# Reading an antibody interface with TusA

The target is the sulfurtransferase TusA from Actinomycetes.

Target sequence: MTGPDEVTRPAAPTAPAEVLDCRGQRCPLPVIGLARRLPELPVGAVLRVLADDPAAAVDIPAWCRMRGQEFVAAHSEGPGYEVRRTH

Starting antibody Fv, numbered sequentially along each chain: VH: EVQLVESGGGLVQPGGSLRLSCAASGFTFSDYNMNWVRQAPGKGLEWVGEISKPKYGSTTHYAESVKGRFTISRDDSKNSLYLQMNSLKTEDTAVYYCARYLYIMTPLGITYFGLDPWGQGTTVTVSS VL: DIVMTQTPLSLSVTPGQPASISCKSSQSLSDMYIDGYLNWVLQKPGQSPQRLIYEVSNRASGVPDRFSGSGSGTDFTLKISRVEAEDVGVYYCMQLYSNFTFGQGTKLEIK

In silico complex, binder last:
Amino acid sequence: MTGPDEVTRPAAPTAPAEVLDCRGQRCPLPVIGLARRLPELPVGAVLRVLADDPAAAVDIPAWCRMRGQEFVAAHSEGPGYEVRRTH
Amino acid sequence: EVQLVESGGGLVQPGGSLRLSCAASGFTFSDYNMNWVRQAPGKGLEWVGEISKPKYGSTTHYAESVKGRFTISRDDSKNSLYLQMNSLKTEDTAVYYCARYLYIMTPLGITYFGLDPWGQGTTVTVSS
Amino acid sequence: DIVMTQTPLSLSVTPGQPASISCKSSQSLSDMYIDGYLNWVLQKPGQSPQRLIYEVSNRASGVPDRFSGSGSGTDFTLKISRVEAEDVGVYYCMQLYSNFTFGQGTKLEIK
């Protein structure tokens, strides 16, 4: 076990298998795209969703919890959210 | 039972200011994004802007025709939406509607229903 | 902003006859899995606008089955199979892809 903040840090992101570009779209549209595209990728693959609506920062992680998928990362400066298909 | 009621319309001169209100009832106001839409006399509908729910940061977006002059705000403790209109022009003359953006996200799927409900509207007249 | 163009802007229809309204967008409203982020709104005389069709083709609650919507990409259509007197009003298409925009409206009247 490492220091006091180690349990909260996500694994370093891997290069995504695919990029889904939802910039310019308003919520819930990026989540609709995520929900439709992710099952088409192999289990273990990472989908990077680009979305500039601030609601995506709330809705994408919520969708991952709801569907049992892994929220890998949000990029601090970009509109990118990375989701891993777990099943 | 879900209801939106606009108020605060009136006559104002060009360059003036006016503040519109929209009172919401029958639903949990803080769960929804809210919109303003206007309709000039004898004309079609024109989206004015939106404000997102507090969970999304209450962020705003505006039509180009009103950017810099209009400000949307909300007071979730009062179930109220506001439109502050500054530097009014004669082309801002319209009936102003508030409307709720309705969509549902569930484990079974995501459905967007659009603007529902709409209020009755409040009339703004900008003339000399 | 996405420009929405409706044709015709006015329609005069004998009761019982069909009506068709076209709506075209300046860019695609579709994605891989959705025909279009497009709704139809009706404003009856003297009333506030009300939702009519959502997600291209789904009727809102209380909308009769003589109303149907279709289309994808940039081209969308609202059809009324048999117009009735209660159908008078102005019909607007509305895109929900980005900041909302409306078509100019199509006024439906009874001959």
């Amino acid at each position: 076990m490492t220091g006091p903040d180690e349990v909260t840090r996500p694994a370093a992101p891997t290069a995504p298998a695919e990029v889904l570009d939802c910039r310019g779209q308003r919520c819930p549209l990026p989540v609709i795209g995520l929900a439709r595209r992710l099952p088409e990728l192999p289990v273990g693959a990472v989908l990077r969703v680009l979305a500039d609506d601030p609601a995506a920062a709330v809705d994408i992680p919520a969708w991952c919890r709801m569907r049992g998928q892994e929220f890998v990362a949000a990029h601090s400066e970009g509109p990118g959210y990375e989701v891993r298909r777990t099943h | 039972e879900v209801q939106l009621v606009e108020s605060g319309g009136g006559l104002v001169q060009p360059g003036g200011s006016l503040r519109l209100s929209c009172a919401a009832s029958g639903f949990t106001f803080s769960d929804y994004n809210m919109n303003w839409v206007r309709q000039a006399p004898g004309k079609g509908l024109e989206w004015v802007g939106e404000i997102s729910k507090p969970k999304y940061g209450s962020t705003t977006h505006y039509a180009e025709s009103v950017k810099g002059r209009f400000t949307i705000s909300r007071d979730d403790s009062k179930n109220s939406l506001y439109l502050q209109m500054n530097s009014l022009k004669t082309e801002d003359t319209a009936v102003y509607y508030c409307a709720r953006y309705l969509y549902i996200m569930t484990p079974l799927g995501i459905t967007y229903f659009g603007l529902d409900p709409w209020g009755q509207g409040t009339t703004v007249t900008v003339s000399s | 902003d996405i420009v929405m163009t409706q044709t015709p802007l006015s329609l005069s229809v004998t009761p019982g006859q069909p009506a068709s309204i076209s709506c075209k967008s300046s860019q695609s409203l579709s994605d891989m899995y959705i025909d279009g982020y497009l709704n139809w709104v009706l404003q009856k005389p003297g009333q506030s606008p009300q939702r009519l069709i959502y997600e291209v083709s789904n009727r809102a609650s209380g909308v009769p089955d003589r109303f149907s919507g279709s289309g994808s990409g940039t081209d969308f259509t609202l059809k009324i199979s048999r117009v009735e007197a209660e159908d008078v009003g102005v019909y607007y298409c509305m895109q929900l892809y980005s900041n909302f925009t409306f078509g100019q409206g199509t006024k439906l009247e009874i001959k």

All structures and binding effects here are computed by a model rather than measured.

## The heavy CDR3 loop

Q: In round 1, heavy T106 only grazes target M66. Does heavy T106W weaken binding?

A: Yes, it is predicted to. The model cannot place the variant reliably, so its contacts are unknown, but tryptophan may be too bulky here.

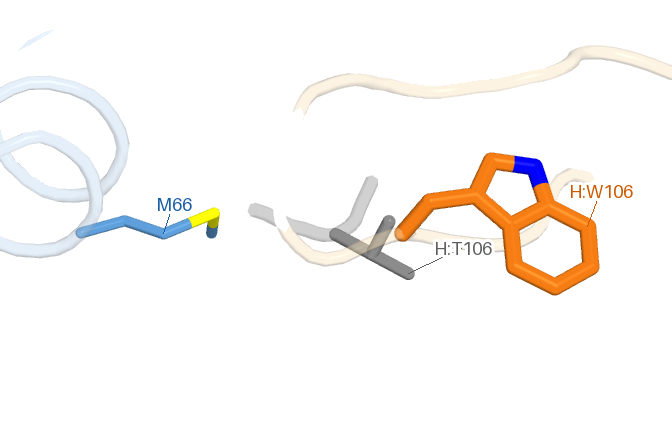
Heavy T106W overlaid on the earlier pose beside target M66, with the old side chain gray, the new one orange and the target blue. Throughout, dashed lines are the polar contacts of just the one model drawn; the text counts only contacts that most of the models share.

Q: In round 2, heavy Y103 rests on target P28 and hydrogen-bonds to target D59. If heavy Y103F were made, would the antibody lose grip?

A: No, its predicted grip tightens, and this becomes the current lead. Phenylalanine gives up the hydrogen bond and lies against target C27 and P28. A plain ring probably suits this nonpolar patch better.

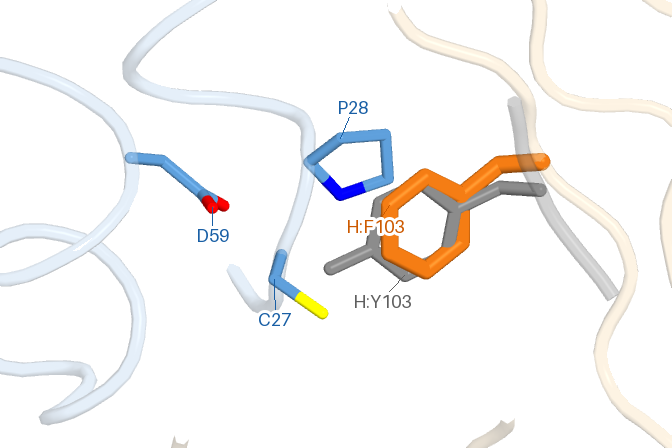
Heavy Y103F with target C27, P28 and D59.

Q: Round 3 removes that ring from target C27 and P28. Would heavy F103G make binding worse or better?

A: Far worse, by prediction, and no dependable pose emerges. Glycine likely leaves a hole and makes the loop floppier.

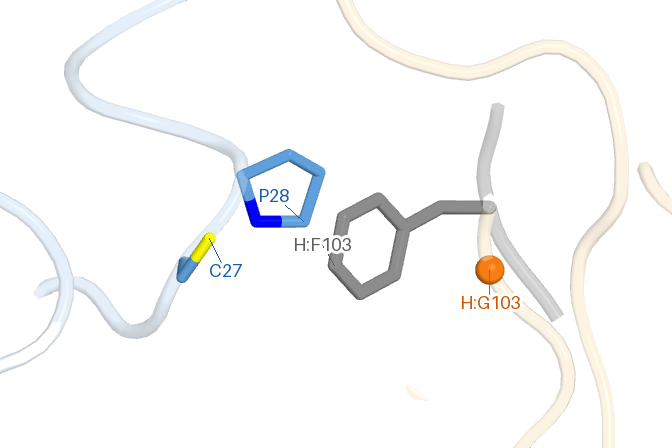
Heavy F103G with target C27 and P28.

## The target surface from R26 to I32

Q: In round 4, heavy E50 brushes target R26, while heavy I110 covers target P28, V31 and I32. Do heavy E50Y and I110T together weaken binding?

A: Yes, predicted binding drops sharply, and the pose is unresolved. Losing an acid near arginine could hurt, as could putting polar threonine on a greasy patch, but the two effects cannot be separated.

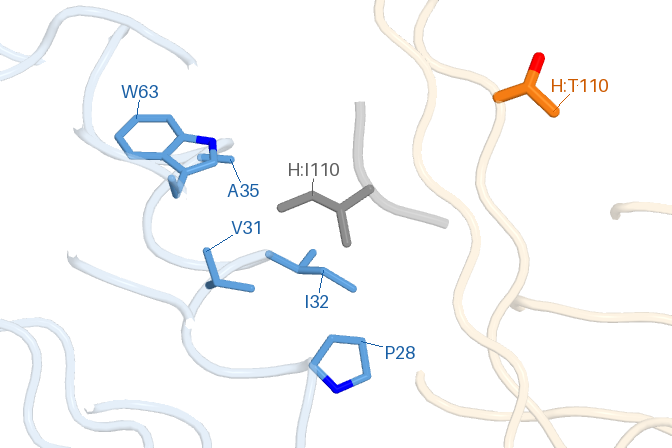
Heavy I110T overlaid on the earlier pose, with target P28, V31, I32, A35 and W63.

Q: Round 5 returns to heavy F103, lying against target C27 and P28. Would a heavy F103N variant lose grip?

A: Yes, its modelled grip loosens greatly, with no trustworthy placement. Small, polar asparagine probably cannot replace the ring's broad nonpolar face.

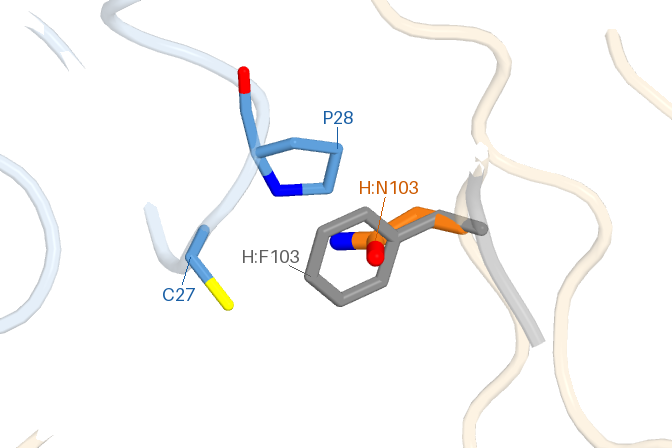
Heavy F103N overlaid on the earlier pose, with target C27 and P28.

Q: In round 6, light I34 leans on target I32. Would light I34Y make binding worse or better?

A: Much worse, the model predicts. It settles on no clear arrangement, though a plausible reason is that tyrosine is too large for a spot where two isoleucines meet.

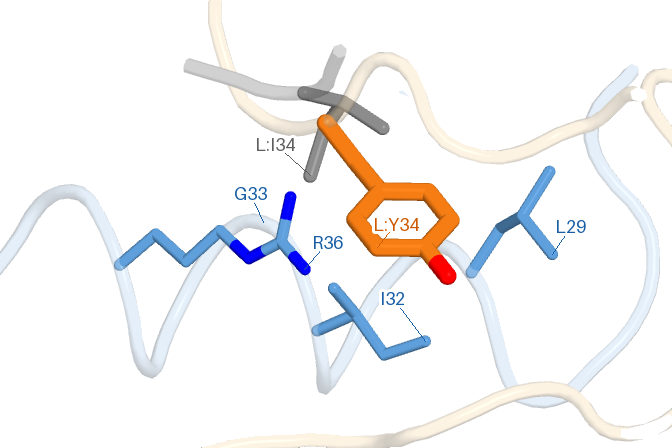
Light I34Y overlaid on the earlier pose, with target L29, I32, G33 and R36.

Q: In round 7, heavy Y101 touches target C27 and P28 and hydrogen-bonds to the backbone of that cysteine. Does heavy Y101F weaken binding?

A: Yes, the computed loss is large, and the variant's position is uncertain. Only a hydroxyl is removed, which suggests that its backbone bond matters. The same mutation helps at heavy 103, so each hydroxyl needs judging in its own setting.

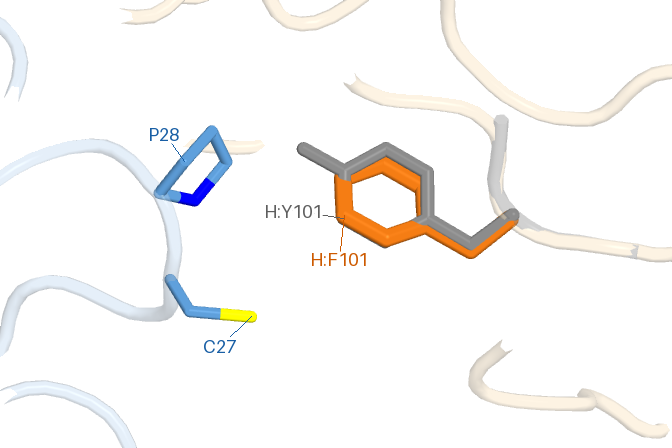
Heavy Y101F overlaid on the earlier pose, with target C27 and P28.

## Heavy CDR2 and the facing helix

Q: In round 8, heavy T59 makes glancing contact with target P54. If heavy T59L were made, would the antibody lose grip?

A: Yes, its predicted grip loosens severely, leaving no credible pose. So faint a contact does not explain the loss; threonine may instead support the antibody's own loop.

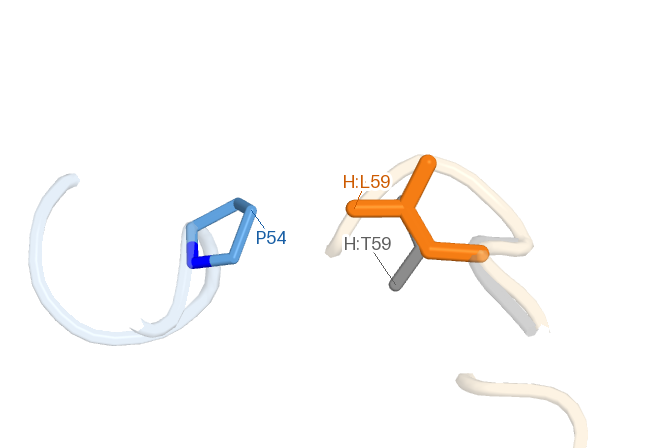
Heavy T59L with target P54.

Q: In round 9, heavy Y56 lies across target C27, A55, V58 and D59, hydrogen-bonding to the last, and heavy F103 covers target C27 and P28. Would heavy Y56N with F103L make binding worse or better?

A: Far worse in the model, which cannot dock the variant convincingly. Replacing two rings with smaller side chains probably strips away packing, though neither mutation can be blamed individually.

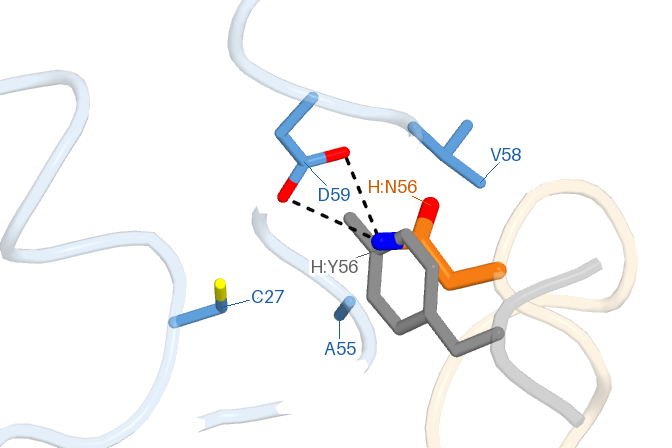
Heavy Y56N with target C27, A55, V58 and D59.

## Near the target's arginines

Q: In round 10, light M32 has no consistent contact with the target. Does light M32K weaken binding?

A: No, it strengthens predicted binding and joins the current lead. The lysine sits near target R37, where like charges should repel, so its own contacts do not explain the gain. Light I34 newly reaches target R36, perhaps reflecting a shift in the loop.

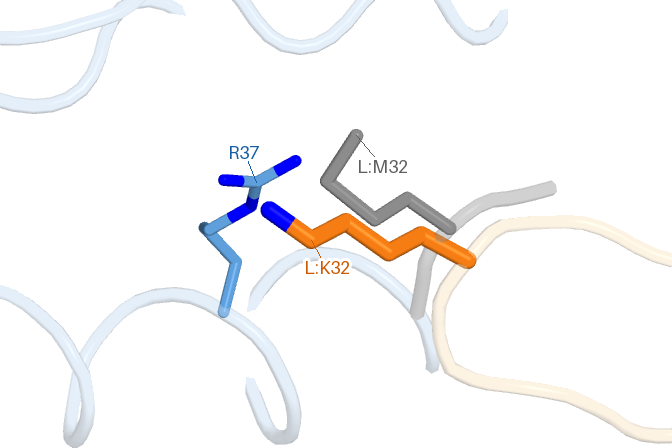
Light M32K with target R37.

Q: By round 11, heavy E50 forms a salt bridge with target R26, and heavy Y112 rests on target P28. Would a variant with heavy E50D and Y112V lose grip?

A: No, its computed grip tightens, and both mutations enter the current lead. Aspartate keeps the salt bridge, and valine still meets target P28. Light I34 trades target R36 for L29, light Y37 gains target I32, and heavy Y101 leaves target P28. The shorter side chains may let the light chain settle onto the nonpolar patch, but neither earns the credit alone.

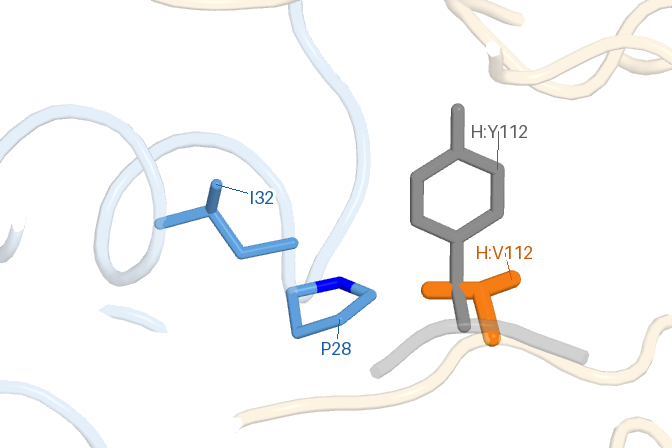
Heavy Y112V with target P28 and I32.

## The light-chain tyrosines and heavy CDR3

Q: In round 12, light Y97 lies against target Q25 and L29, hydrogen-bonds to that glutamine, and shares a backbone hydrogen bond with target R26. Would light Y97L make binding worse or better?

A: Worse, according to the prediction. Leucine keeps the packing and the backbone bond, and heavy Y101 regains target P28. The missing hydrogen bond to target Q25 is the likely cost.

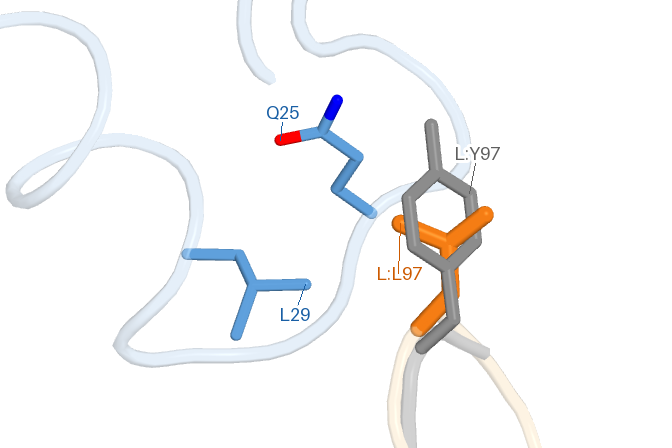
Light Y97L with target Q25 and L29.

Q: In round 13, light Y33 touches target L20, R36 and R37, with a backbone hydrogen bond to R36 and further hydrogen bonds to target R37 and E40. Does light Y33F weaken binding?

A: No, predicted binding looks about the same, and the current lead keeps tyrosine. Phenylalanine retains the backbone bond and lies along target R36, R37 and E40, while heavy Y101 again reaches target P28. The lost hydrogen bonds may be worth little because water can replace them.

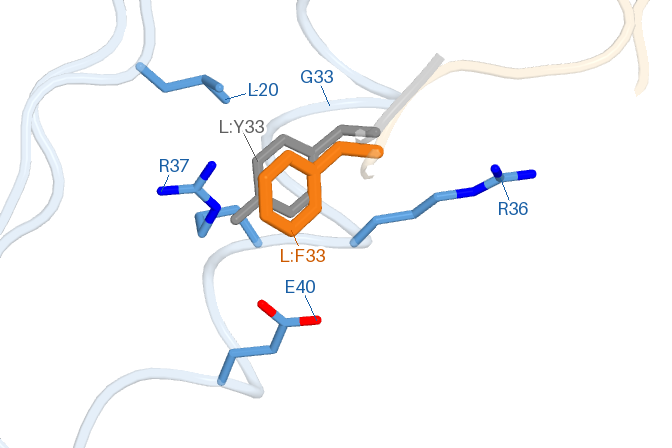
Light Y33F with target L20, G33, R36, R37 and E40.

Q: In round 14, heavy F103 still covers target C27 and P28. If heavy F103Y were made, would the antibody lose grip?

A: Yes, its grip is expected to loosen. Tyrosine recovers the hydrogen bond to target D59 but leaves target C27, and heavy Y101 loses its bond to that cysteine's backbone. Reaching for the aspartate may pull the ring out of a better arrangement, consistent with round 2.

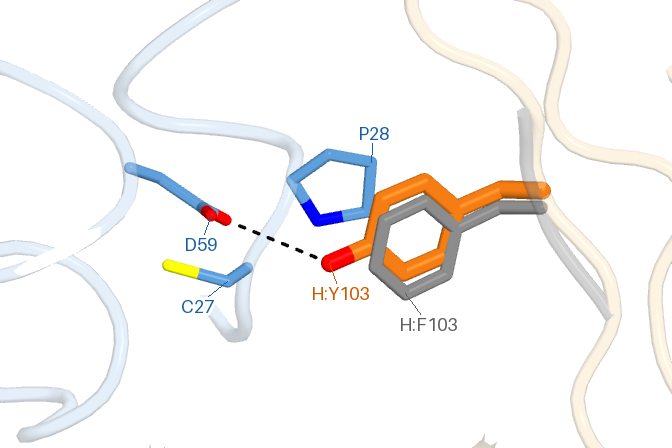
Heavy F103Y with target C27, P28 and D59.

Q: In round 15, heavy V112 touches target P28, while light Y97 contacts target Q25, R26 and L29 as before. Would heavy V112L with light Y97W make binding worse or better?

A: Worse, as computed. Leucine adds target I32, light I34 gains target G33, and tryptophan keeps the packing and backbone bond. However, the hydrogen bond to target Q25 disappears, as does the one from heavy Y101 to target C27. These losses may outweigh the extra packing, though either mutation could be responsible.

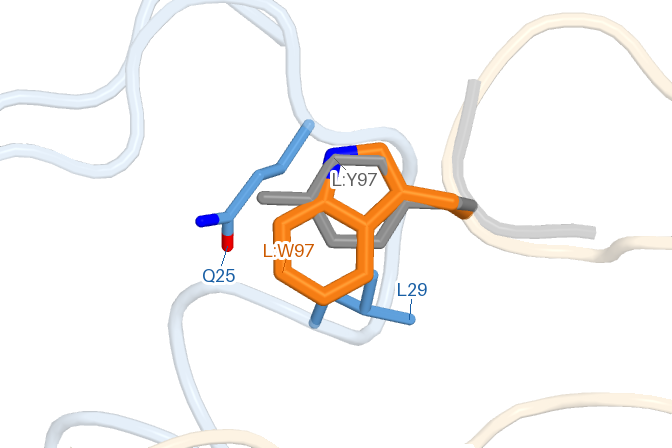
Light Y97W with target Q25 and L29.

## The interface as a whole

The best design is the lead from round 11, carrying heavy E50D, Y103F and Y112V plus light M32K. It is predicted to bind far better than the start, with moderate confidence in the modelled interface.

Final sequence: VH: EVQLVESGGGLVQPGGSLRLSCAASGFTFSDYNMNWVRQAPGKGLEWVGDISKPKYGSTTHYAESVKGRFTISRDDSKNSLYLQMNSLKTEDTAVYYCARYLFIMTPLGITVFGLDPWGQGTTVTVSS VL: DIVMTQTPLSLSVTPGQPASISCKSSQSLSDKYIDGYLNWVLQKPGQSPQRLIYEVSNRASGVPDRFSGSGSGTDFTLKISRVEAEDVGVYYCMQLYSNFTFGQGTKLEIK

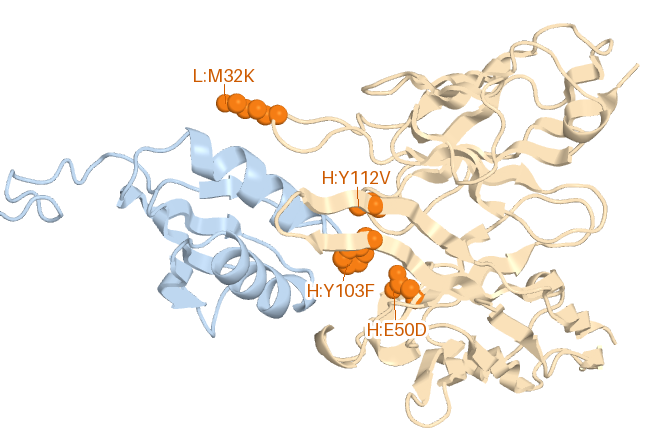
The final complex, with the target pale blue, the antibody pale orange and side chains that differ from the start as orange spheres.

The predictions favor nonpolar cover over target C27, P28, L29 and I32, supplied by phenylalanine at heavy 103, aliphatic side chains at heavy 110, heavy 112 and light 34, and the ring of light Y37. They also favor tyrosines at heavy 101 and light 97, which hydrogen-bond to the target's C27 backbone and Q25. Around this core, the best model places an acid at heavy 50 against target R26 and a tyrosine at heavy 56 against target D59. Light 33 accepts tyrosine or phenylalanine, and light 32 does better with lysine than methionine, for unclear reasons.

The predictions disfavor small or polar residues at heavy 103, tyrosine included, as well as bulky rings at heavy 106 or light 34 and leucine at heavy 59. On this target, an added hydrogen bond or contact appears to be a poor trade when it disturbs the fit around C27.